Reading the interface between a nanobody and an iron-sulfur protein

The target, a high potential iron-sulfur protein family domain from Halobacteria: MAAGPSRPRRPRRRRSRRVRPGAVPEAYATATSLDGTQRNPDSLSSQEAVSYQDEPSEGRQCSTCRYYIEDKNGDGVGACAIVAGEIAPEGYCVSYVEYEG

The starting binder, a nanobody (VHH) of 125 residues: AVQLQASGGGFVQPGGSLRLSCAASGFPVQFFNMGWFRQAPGKEREFVSAIIVLEDTTYYADSVKGRFTISRDNSKNTVYLQMNSLRAEDTATYYCAAGPAERTDYDDEGGYLYWGQGTQVTVSS

Backbone model:
Amino acid sequence: MAAGPSRPRRPRRRRSRRVRPGAVPEAYATATSLDGTQRNPDSLSSQEAVSYQDEPSEGRQCSTCRYYIEDKNGDGVGACAIVAGEIAPEGYCVSYVEYEG
Amino acid sequence: AVQLQASGGGFVQPGGSLRLSCAASGFPVQFFNMGWFRQAPGKEREFVSAIIVLEDTTYYADSVKGRFTISRDNSKNTVYLQMNSLRAEDTATYYCAAGPAERTDYDDEGGYLYWGQGTQVTVSS
């Protein structure tokens, strides 16, 4: 758990796990990803099922994935149309597909 | 936790039909490549059929084309294999598998991350 109570301009907090694998803020519940996929809260992979990690893999990361939902509340993390929980923009999972926008 | 549960196998006479089911939990099947493989005793496991997410396309091994049909029911989170005109050489344990959407090597076991336990199909007089 995070236990450092002072903070808040920009310390090492970027590397701490800010991602919550559980529920997402309501703004993401049925939001639409970069490629237009609408999130369905009843039809999501767990982060474990897709081997989610909070660092990129070979230059691939969530912020360039078709399923990414950009930060909507200013916290610096987003969500995924197909994976449960909060998703770091620099994260990665095995369901990654590059968004060709 | 991810689970794949194959079912629907059994004994059938040559020329008969069976429908296999692969019920998935832990992920929605429409976002994963889904495949069927089979293994007869003493033989290597071989590709049977797959649905590939990126192409929204189905593929079949030559030995089953025209006889088997793979399909998906997203509301039940289940993939099916309809097997018609069964032959003795179709006797095998049938396995369903799920793999990452980025993979296009649909007929290679290495393209699949999760595997079910299998269901036995026996075609005999």
């Amino acid at each position: 758990m995070a236990a450092g109570p002072s903070r808040p301009r920009r310390p090492r907090r970027r590397r701490s796990r800010r991602v919550r694998p559980g529920a997402v803020p309501e703004a993401y519940a049925t939001a639409t990803s970069l490629d237009g996929t609408q999130r369905n809260p009843d039809s999501l992979s767990s982060q474990e099922a897709v081997s989610y990690q909070d660092e990129p893999s070979e230059g691939r990361q969530c912020s360039t994935c078709r399923y990414y939902i950009e930060d909507k509340n200013g916290d610096g993390v987003g969500a995924c149309a197909i994976v449960a929980g909060e998703i770091a923009p620099e994260g990665y999972c095995v369901s990654y597909v590059e968004y060709e926008g | 936790a991810v689970q794949l549960q194959a079912s629907g196998g059994g004994f059938v006479q040559p020329g008969g039909s069976l429908r296999l089911s692969c019920a998935a939990s832990g992920f929605p099947v429409q976002f994963f490549n889904m495949g069927w493989f089979r293994q007869a005793p003493g033989k290597e496991r071989e590709f049977v059929s797959a649905i590939i997410v990126l192409e929204d396309t189905t593929y079949y091994a030559d030995s089953v084309k025209g006889r088997f049909t793979i399909s998906r029911d997203n509301s039940k989170n289940t993939v099916y294999l309809q097997m018609n005109s069964l032959r003795a050489e179709d006797t095998a344990t049938y396995y369903c598998a799920a793999g990452p959407a980025e993979r296009t090597d649909y007929d290679d076991e290495g393209g699949y991350l999760y595997w079910g336990q299998g269901t036995q199909v026996t075609v005999s007089s």

The site on the target consists of helical residues E48, A49 and V50 and of loop residues including S43 to S46, S51, R60, Y67, I82 and V94 to E98. Numbering runs sequentially along each chain and follows no antibody scheme. All structures and binding outcomes here are computed, not measured. The starting nanobody cannot be placed on the target with confidence.

1. Q: How does predicted affinity respond to F27Q in CDR1 with L113W in CDR3? A: Predicted affinity falls. One change trades an aromatic ring for a polar amide, and the other enlarges a hydrophobic side chain. Neither design has a reliable pose, so contacts cannot explain the result. The starting design stays.

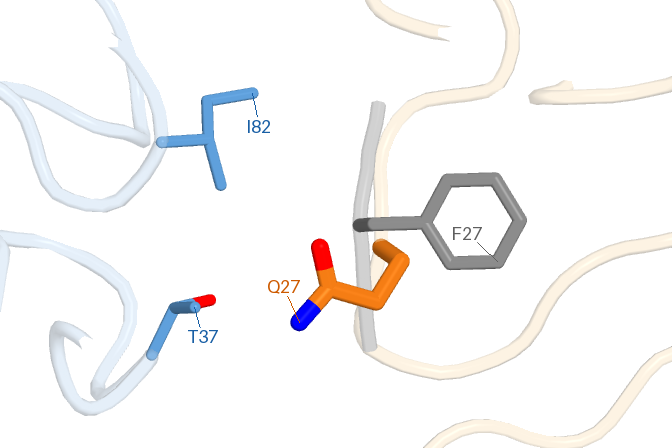
F27Q near target T37 and I82, with the old binder laid onto the new pose; in close-ups the old side chain is gray, the new one orange and target residues blue. In every panel, a dashed line is a polar contact in that particular model; the discussion ignores those that don't recur across predictions.

2. Q: What is the effect on modelled binding of P28N in CDR1 with A101H and L113M in CDR3? A: Favourable: modelled binding improves. A credible pose emerges, in which N28 hydrogen-bonds to the backbone of target S43 and, through its own backbone, to target S45. Asparagine offers a side-chain amide and a backbone NH, both absent from proline. H101 hydrogen-bonds to the backbone of target Y96 and rests against target V97, while M113 only grazes target A49, S51 and V94. No single change can be credited, and all are carried forward.

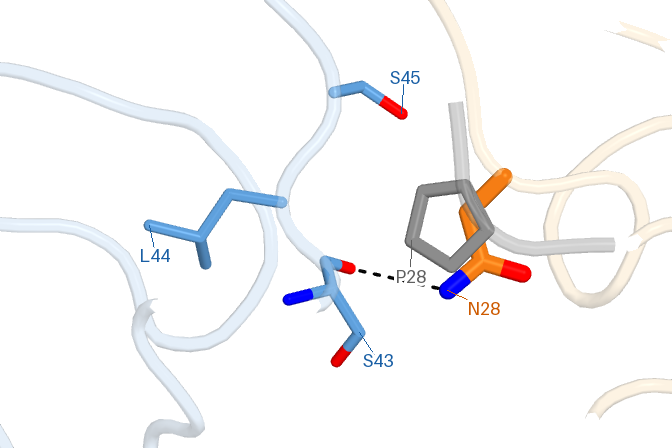
P28N with target S43, L44 and S45.

3. Q: Is the mutant with F32L in CDR1 and L54F in CDR2 a poorer predicted binder than the best design so far? A: Yes, it is predicted to be far poorer. F32 lies against target V50 and L54 against target V97 beforehand, but the mutant has no dependable pose. Both positions stay hydrophobic, so shape may matter, though either change could be responsible. Both are dropped.

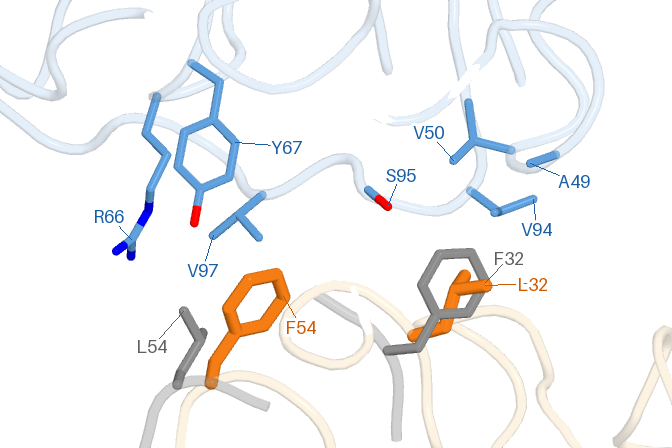
F32L and L54F with target A49, V50, R66, Y67, V94, S95 and V97.

4. Q: Do F31Y and F32I, together in CDR1, hurt or help predicted binding? A: They hurt it. In the best design so far, F31 nestles against target Y67 and I82, and F32 against target V50. With an added hydroxyl at 31 and a beta-branched side chain at 32, the placement becomes uncertain, leaving no contacts to compare. The pair is discarded.

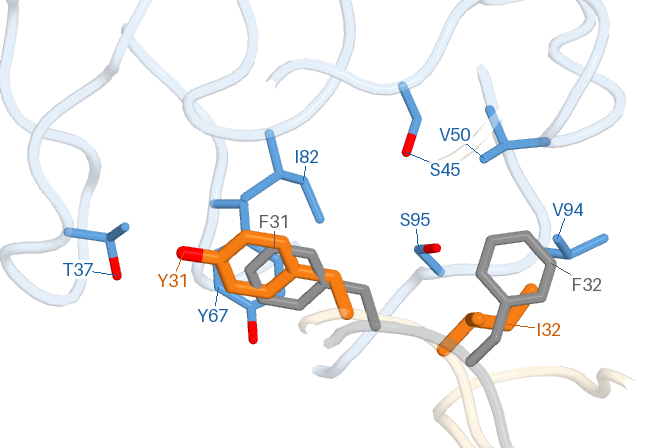
F31Y and F32I with target T37, S45, V50, Y67, I82, V94 and S95.

5. Q: Is the CDR3 mutant with H101A and M113E worth pursuing for binding? A: No, it is predicted to bind far worse. Alanine removes the ring that meets target Y96 and V97, and glutamate puts a charge where methionine skims target A49, S51 and V94. Such a largely nonpolar patch may suit a carboxylate badly, but the mutant gives no trustworthy pose in which to check. Neither change is kept.

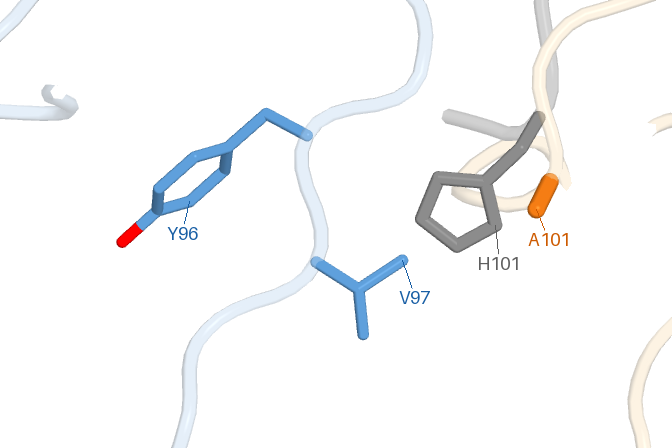
H101A with target Y96 and V97.

6. Q: How does predicted affinity respond to N28H in CDR1 with E102I in CDR3? A: Predicted affinity falls. Histidine replaces the amide that bonds to the backbone of target S43. Isoleucine can reproduce neither E102's salt bridge with target R60 nor its hydrogen bond to target Y92. The pose is no longer well defined, and either change could be the cause, so N28 and E102 stay.

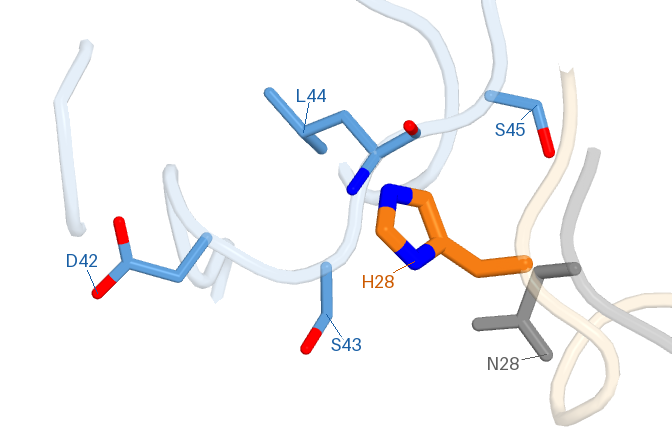
N28H with target D42, S43, L44 and S45.

7. Q: What is the effect of F31Y alone on modelled binding? A: Favourable: modelled binding improves. Tyrosine sits against target Y67 and I82 just as phenylalanine does, so the contacts do not explain the gain. The result does suggest that F32I, alone or in combination, is the liability in mutant 4. F31Y is carried forward.

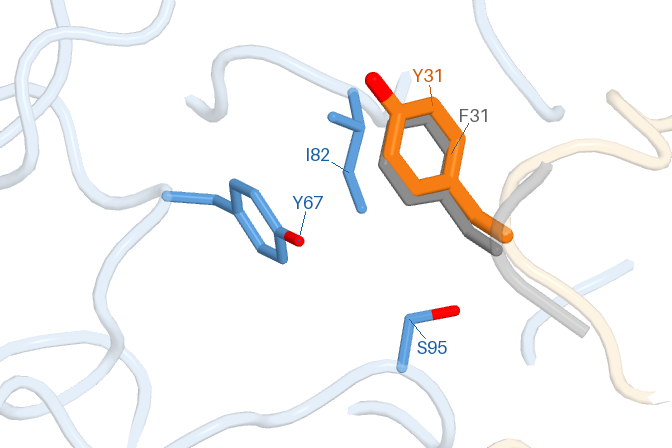
F31Y with target Y67, I82 and S95.

8. Q: Is the mutant with E55G in CDR2 and H101A in CDR3 a poorer predicted binder than the best design so far? A: No, it is predicted to be about equivalent. Binder position 55 makes no lasting contact in either form. A101 gives up histidine's contacts with target Y96 and V97, but forms a backbone-to-backbone hydrogen bond with target V94 and touches target S95, perhaps an even trade. This casts suspicion on M113E in mutant 5, although the backgrounds differ. Neither change is adopted.

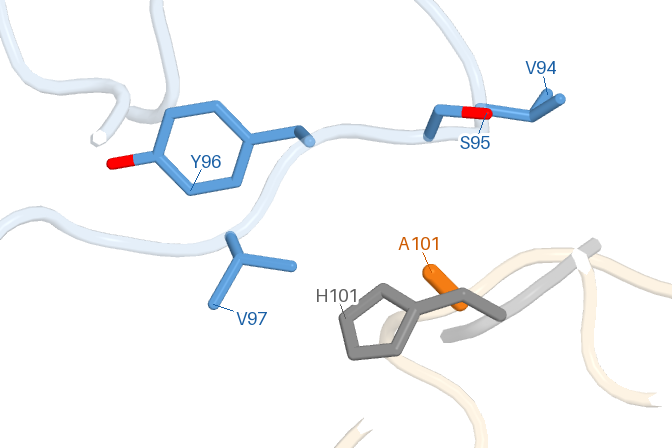
H101A with target V94, S95, Y96 and V97.

9. Q: Does G26R in CDR1, with H101P and M113L in CDR3, hurt or help predicted binding? A: It helps. Where glycine merely brushes the surface, R26 hydrogen-bonds to target S46, through its backbone as well as its side chain, and forms a salt bridge with target E48. P101 lacks histidine's hydrogen bond but lays its ring on target S95 and V97, and L113 settles against target V94. Elsewhere, binder F32, L54 and E102 gain packing with target V94, V97 and Y96 respectively, while E102 loses its bond to target Y92. The changes share the credit and are all kept.

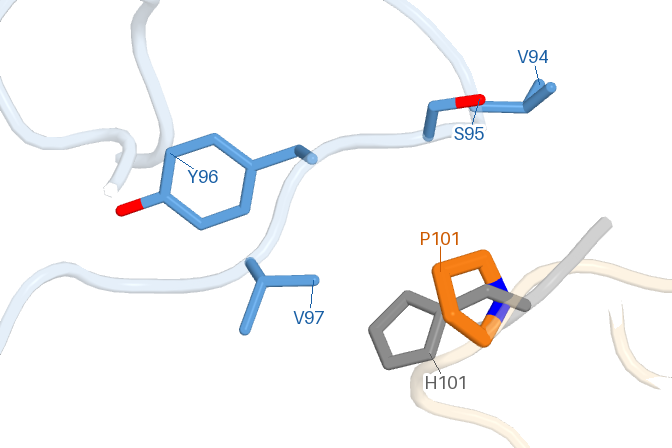
H101P with target V94, S95, Y96 and V97.

10. Q: Is the mutant with Y31F, P101A and E102D worth pursuing for binding? A: No, it is expected to bind worse. F31 still meets target Y67 and I82 and adds a backbone hydrogen bond to target S95. A101 bonds to the backbone of target V94 but leaves target V97. The shorter D102 keeps the salt bridge with target R60 yet no longer lies along target Y96 and V97. Lost packing may outweigh the new hydrogen bonds, and undoing F31Y may also cost something. None is kept.

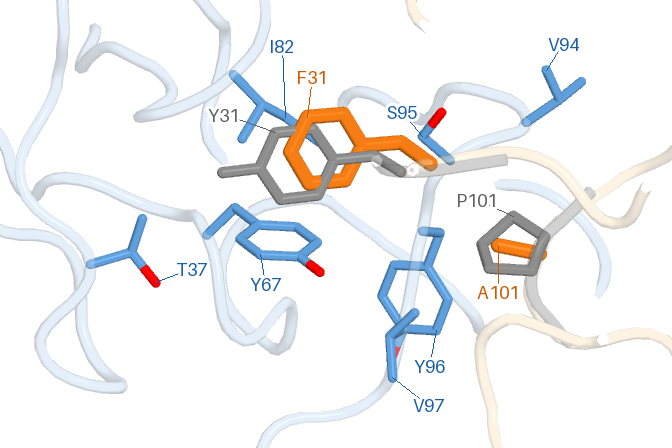
P101A and Y31F with target T37, Y67, I82 and V94 to V97.

11. Q: How does predicted affinity respond to L113V in CDR3? A: Predicted affinity falls. Leucine reaches target V94, whereas valine, a carbon shorter, makes no consistent contact. Since this is the only change, the position appears to need reach as well as hydrophobicity. L113 stays.

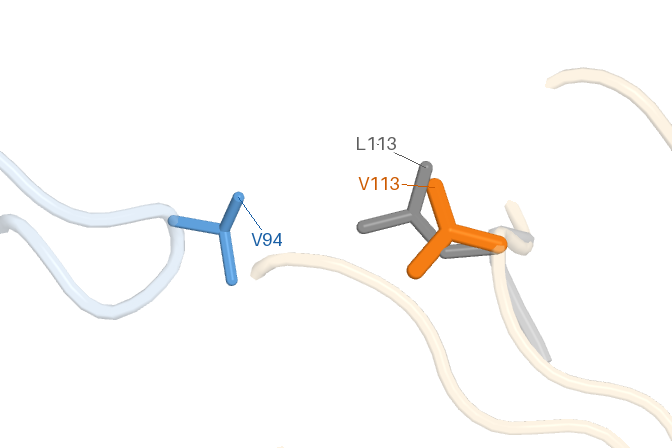
L113V with target V94.

12. Q: What is the effect of E55G with P101A on modelled binding? A: Unfavourable: modelled binding suffers. Binder position 55 again has no stable contact, making P101A the likelier cause. Alanine gains the backbone bond with target V94 and still touches target S95, but loses target V97. Proline's packing, and perhaps its stiffening of CDR3, seems worth more than that bond. The mutant is set aside.

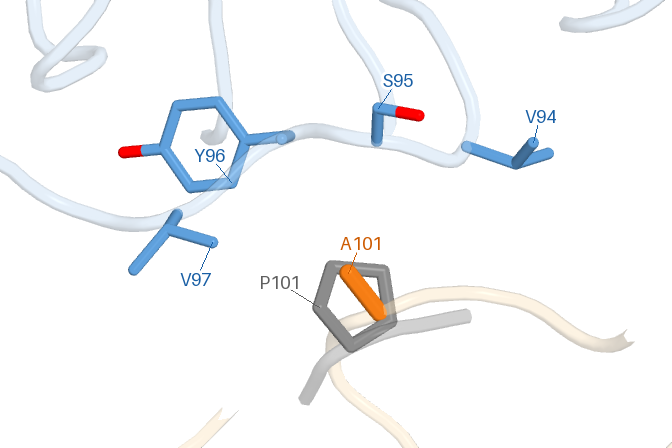
P101A with target V94, S95, Y96 and V97.

13. Q: Is the mutant with N28P and Y31F in CDR1 and D56G in CDR2 a poorer predicted binder than the best design so far? A: Yes, it is predicted to be much poorer. No reliable pose remains. D56 has no regular partner on the target, and F31 is compatible with a clear pose in mutants 2 and 10. Suspicion therefore falls mainly on replacing N28, which bonds to target S43 and S45, though that change is not isolated. All are dropped.

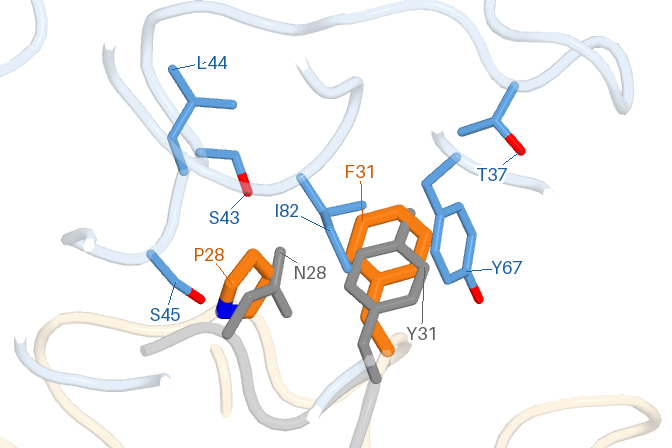
Y31F and N28P with target T37, S43, L44, S45, Y67 and I82.

14. Q: Do R26H and F32L, together in CDR1, hurt or help predicted binding? A: They help it. H26 keeps the backbone bond with target S46 but loses arginine's side-chain bond there and the salt bridge with target E48. L32 leaves target V50 to sit against target V94 and S95, and binder Y114 in CDR3 now meets target V94 too. A better fit around that valine plausibly outweighs the polar losses. Both changes are carried forward.

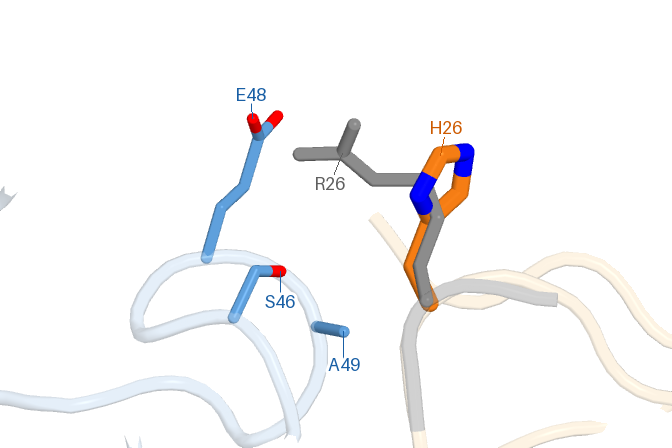
R26H with target S46, E48 and A49.

15. Q: Is the CDR3 mutant with P101Y and E102T worth pursuing for binding? A: No, it is predicted to bind worse. Y101 keeps contact with target V97 but loses target S95. In the best design so far, E102 lies along target Y96 and V97 and hydrogen-bonds to the backbone of target E98, whereas the shorter threonine only rests on target R60. Binder Y31 gains a backbone bond to target S95 and L54 a contact with target R66, apparently too little to compensate. Neither change is kept.

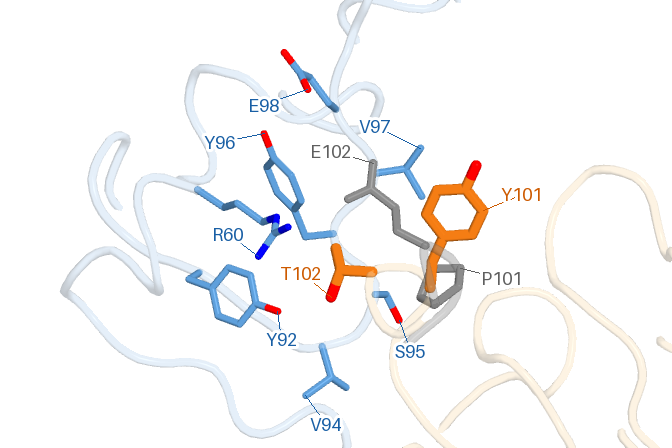
P101Y and E102T with target R60, Y92 and V94 to E98.

16. Q: How does predicted affinity respond to L32F? A: Predicted affinity falls. The ring regains target V50 at the expense of target S95, and binder Y114 loses its contact with target V94. This single change shows that leucine is preferred here, perhaps because it leaves room for Y114. The large loss in mutant 3 then probably reflects L54F or the different background. L32 stays.

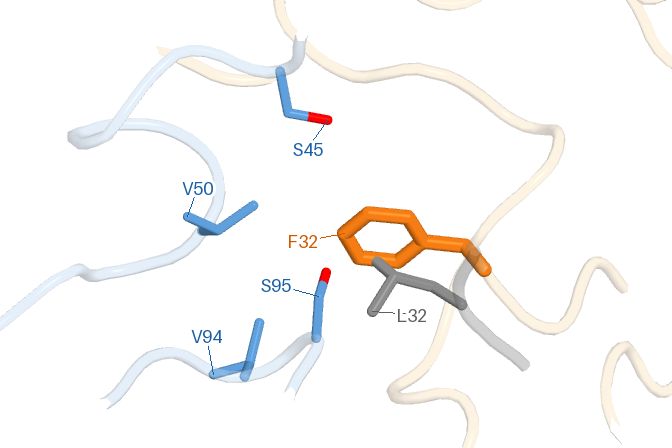
L32F with target S45, V50, V94 and S95.

17. Q: What is the effect of H26Q, L54M and Y114H, one in each CDR, on modelled binding? A: Unfavourable: modelled binding suffers. Q26 preserves the backbone bond with target S46, and M54 still touches target V97. H114 keeps tyrosine's hydrogen bond to the backbone of target A49, but loses the bond to target S51 and the packing against target V94. The smaller ring at 114 is thus the likeliest cause, though it is not tested alone. None is adopted.

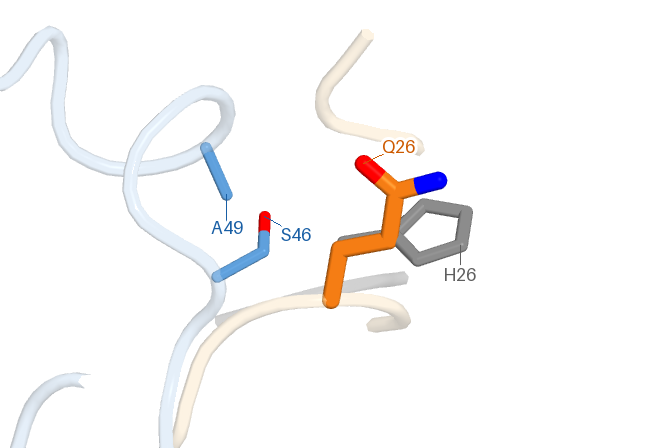
H26Q with target S46 and A49.

18. Q: Is the mutant with H26R and E55G a poorer predicted binder than the best design so far? A: No, it is predicted to be a better one. R26 retains the backbone bond with target S46 and restores the salt bridge with target E48. Binder framework residue Q3 gains contact with target A49, and the backbone of Y31 bonds to target S95. Binder position 55 still has no steady partner, so arginine's charge is the more plausible source of the gain, although glycine could act indirectly. Both changes are kept.

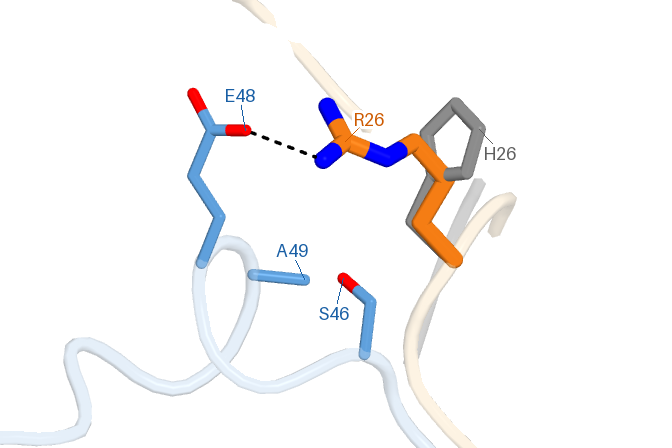
H26R with target S46, E48 and A49.

Mutant 18 is the best design overall: AVQLQASGGGFVQPGGSLRLSCAASRFNVQYLNMGWFRQAPGKEREFVSAIIVLGDTTYYADSVKGRFTISRDNSKNTVYLQMNSLRAEDTATYYCAAGPPERTDYDDEGGYLYWGQGTQVTVSS

It differs from the start by G26R, P28N, F31Y, F32L, E55G and A101P. Its interface is modelled with confidence, and its predicted binding is far better than that of the starting nanobody.

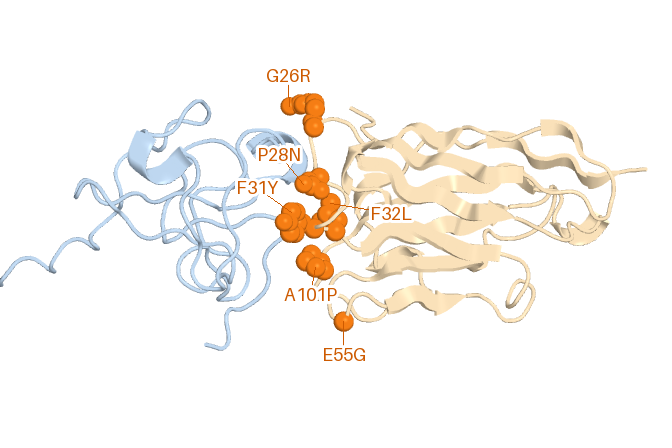
The whole final complex, with the target pale blue, the binder pale orange and the side chains that differ from the start as orange spheres.

The predictions favour a binder that covers target V94 to V97 with well-fitted, mostly nonpolar side chains. Binder L32, L113 and Y114 gather around target V94, with Y114 also hydrogen-bonding to target A49 and S51. Binder L54 and P101 cover target V97, and the long E102 runs along target Y96 and V97. That glutamate also bonds to the backbone of target E98, though it sits close to the like charge of that residue.

In CDR1 they favour arginine at 26 opposite target E48, asparagine at 28 to bond with target S43 and S45, and tyrosine at 31 against target Y67 and I82, while binder F27 rests on target A49. The preferences for Y31, L32 and L113 come from single changes and are the firmest; the rest are inferred from combinations.

The predictions argue against shortening binder position 113 or restoring phenylalanine at 32. Less certainly, they also disfavour proline at 28, isoleucine at 32, phenylalanine at 54, a shorter side chain at 102 or 114, and a negative charge at 113. An added hydrogen bond does not appear to repay lost packing on target V94 to V97.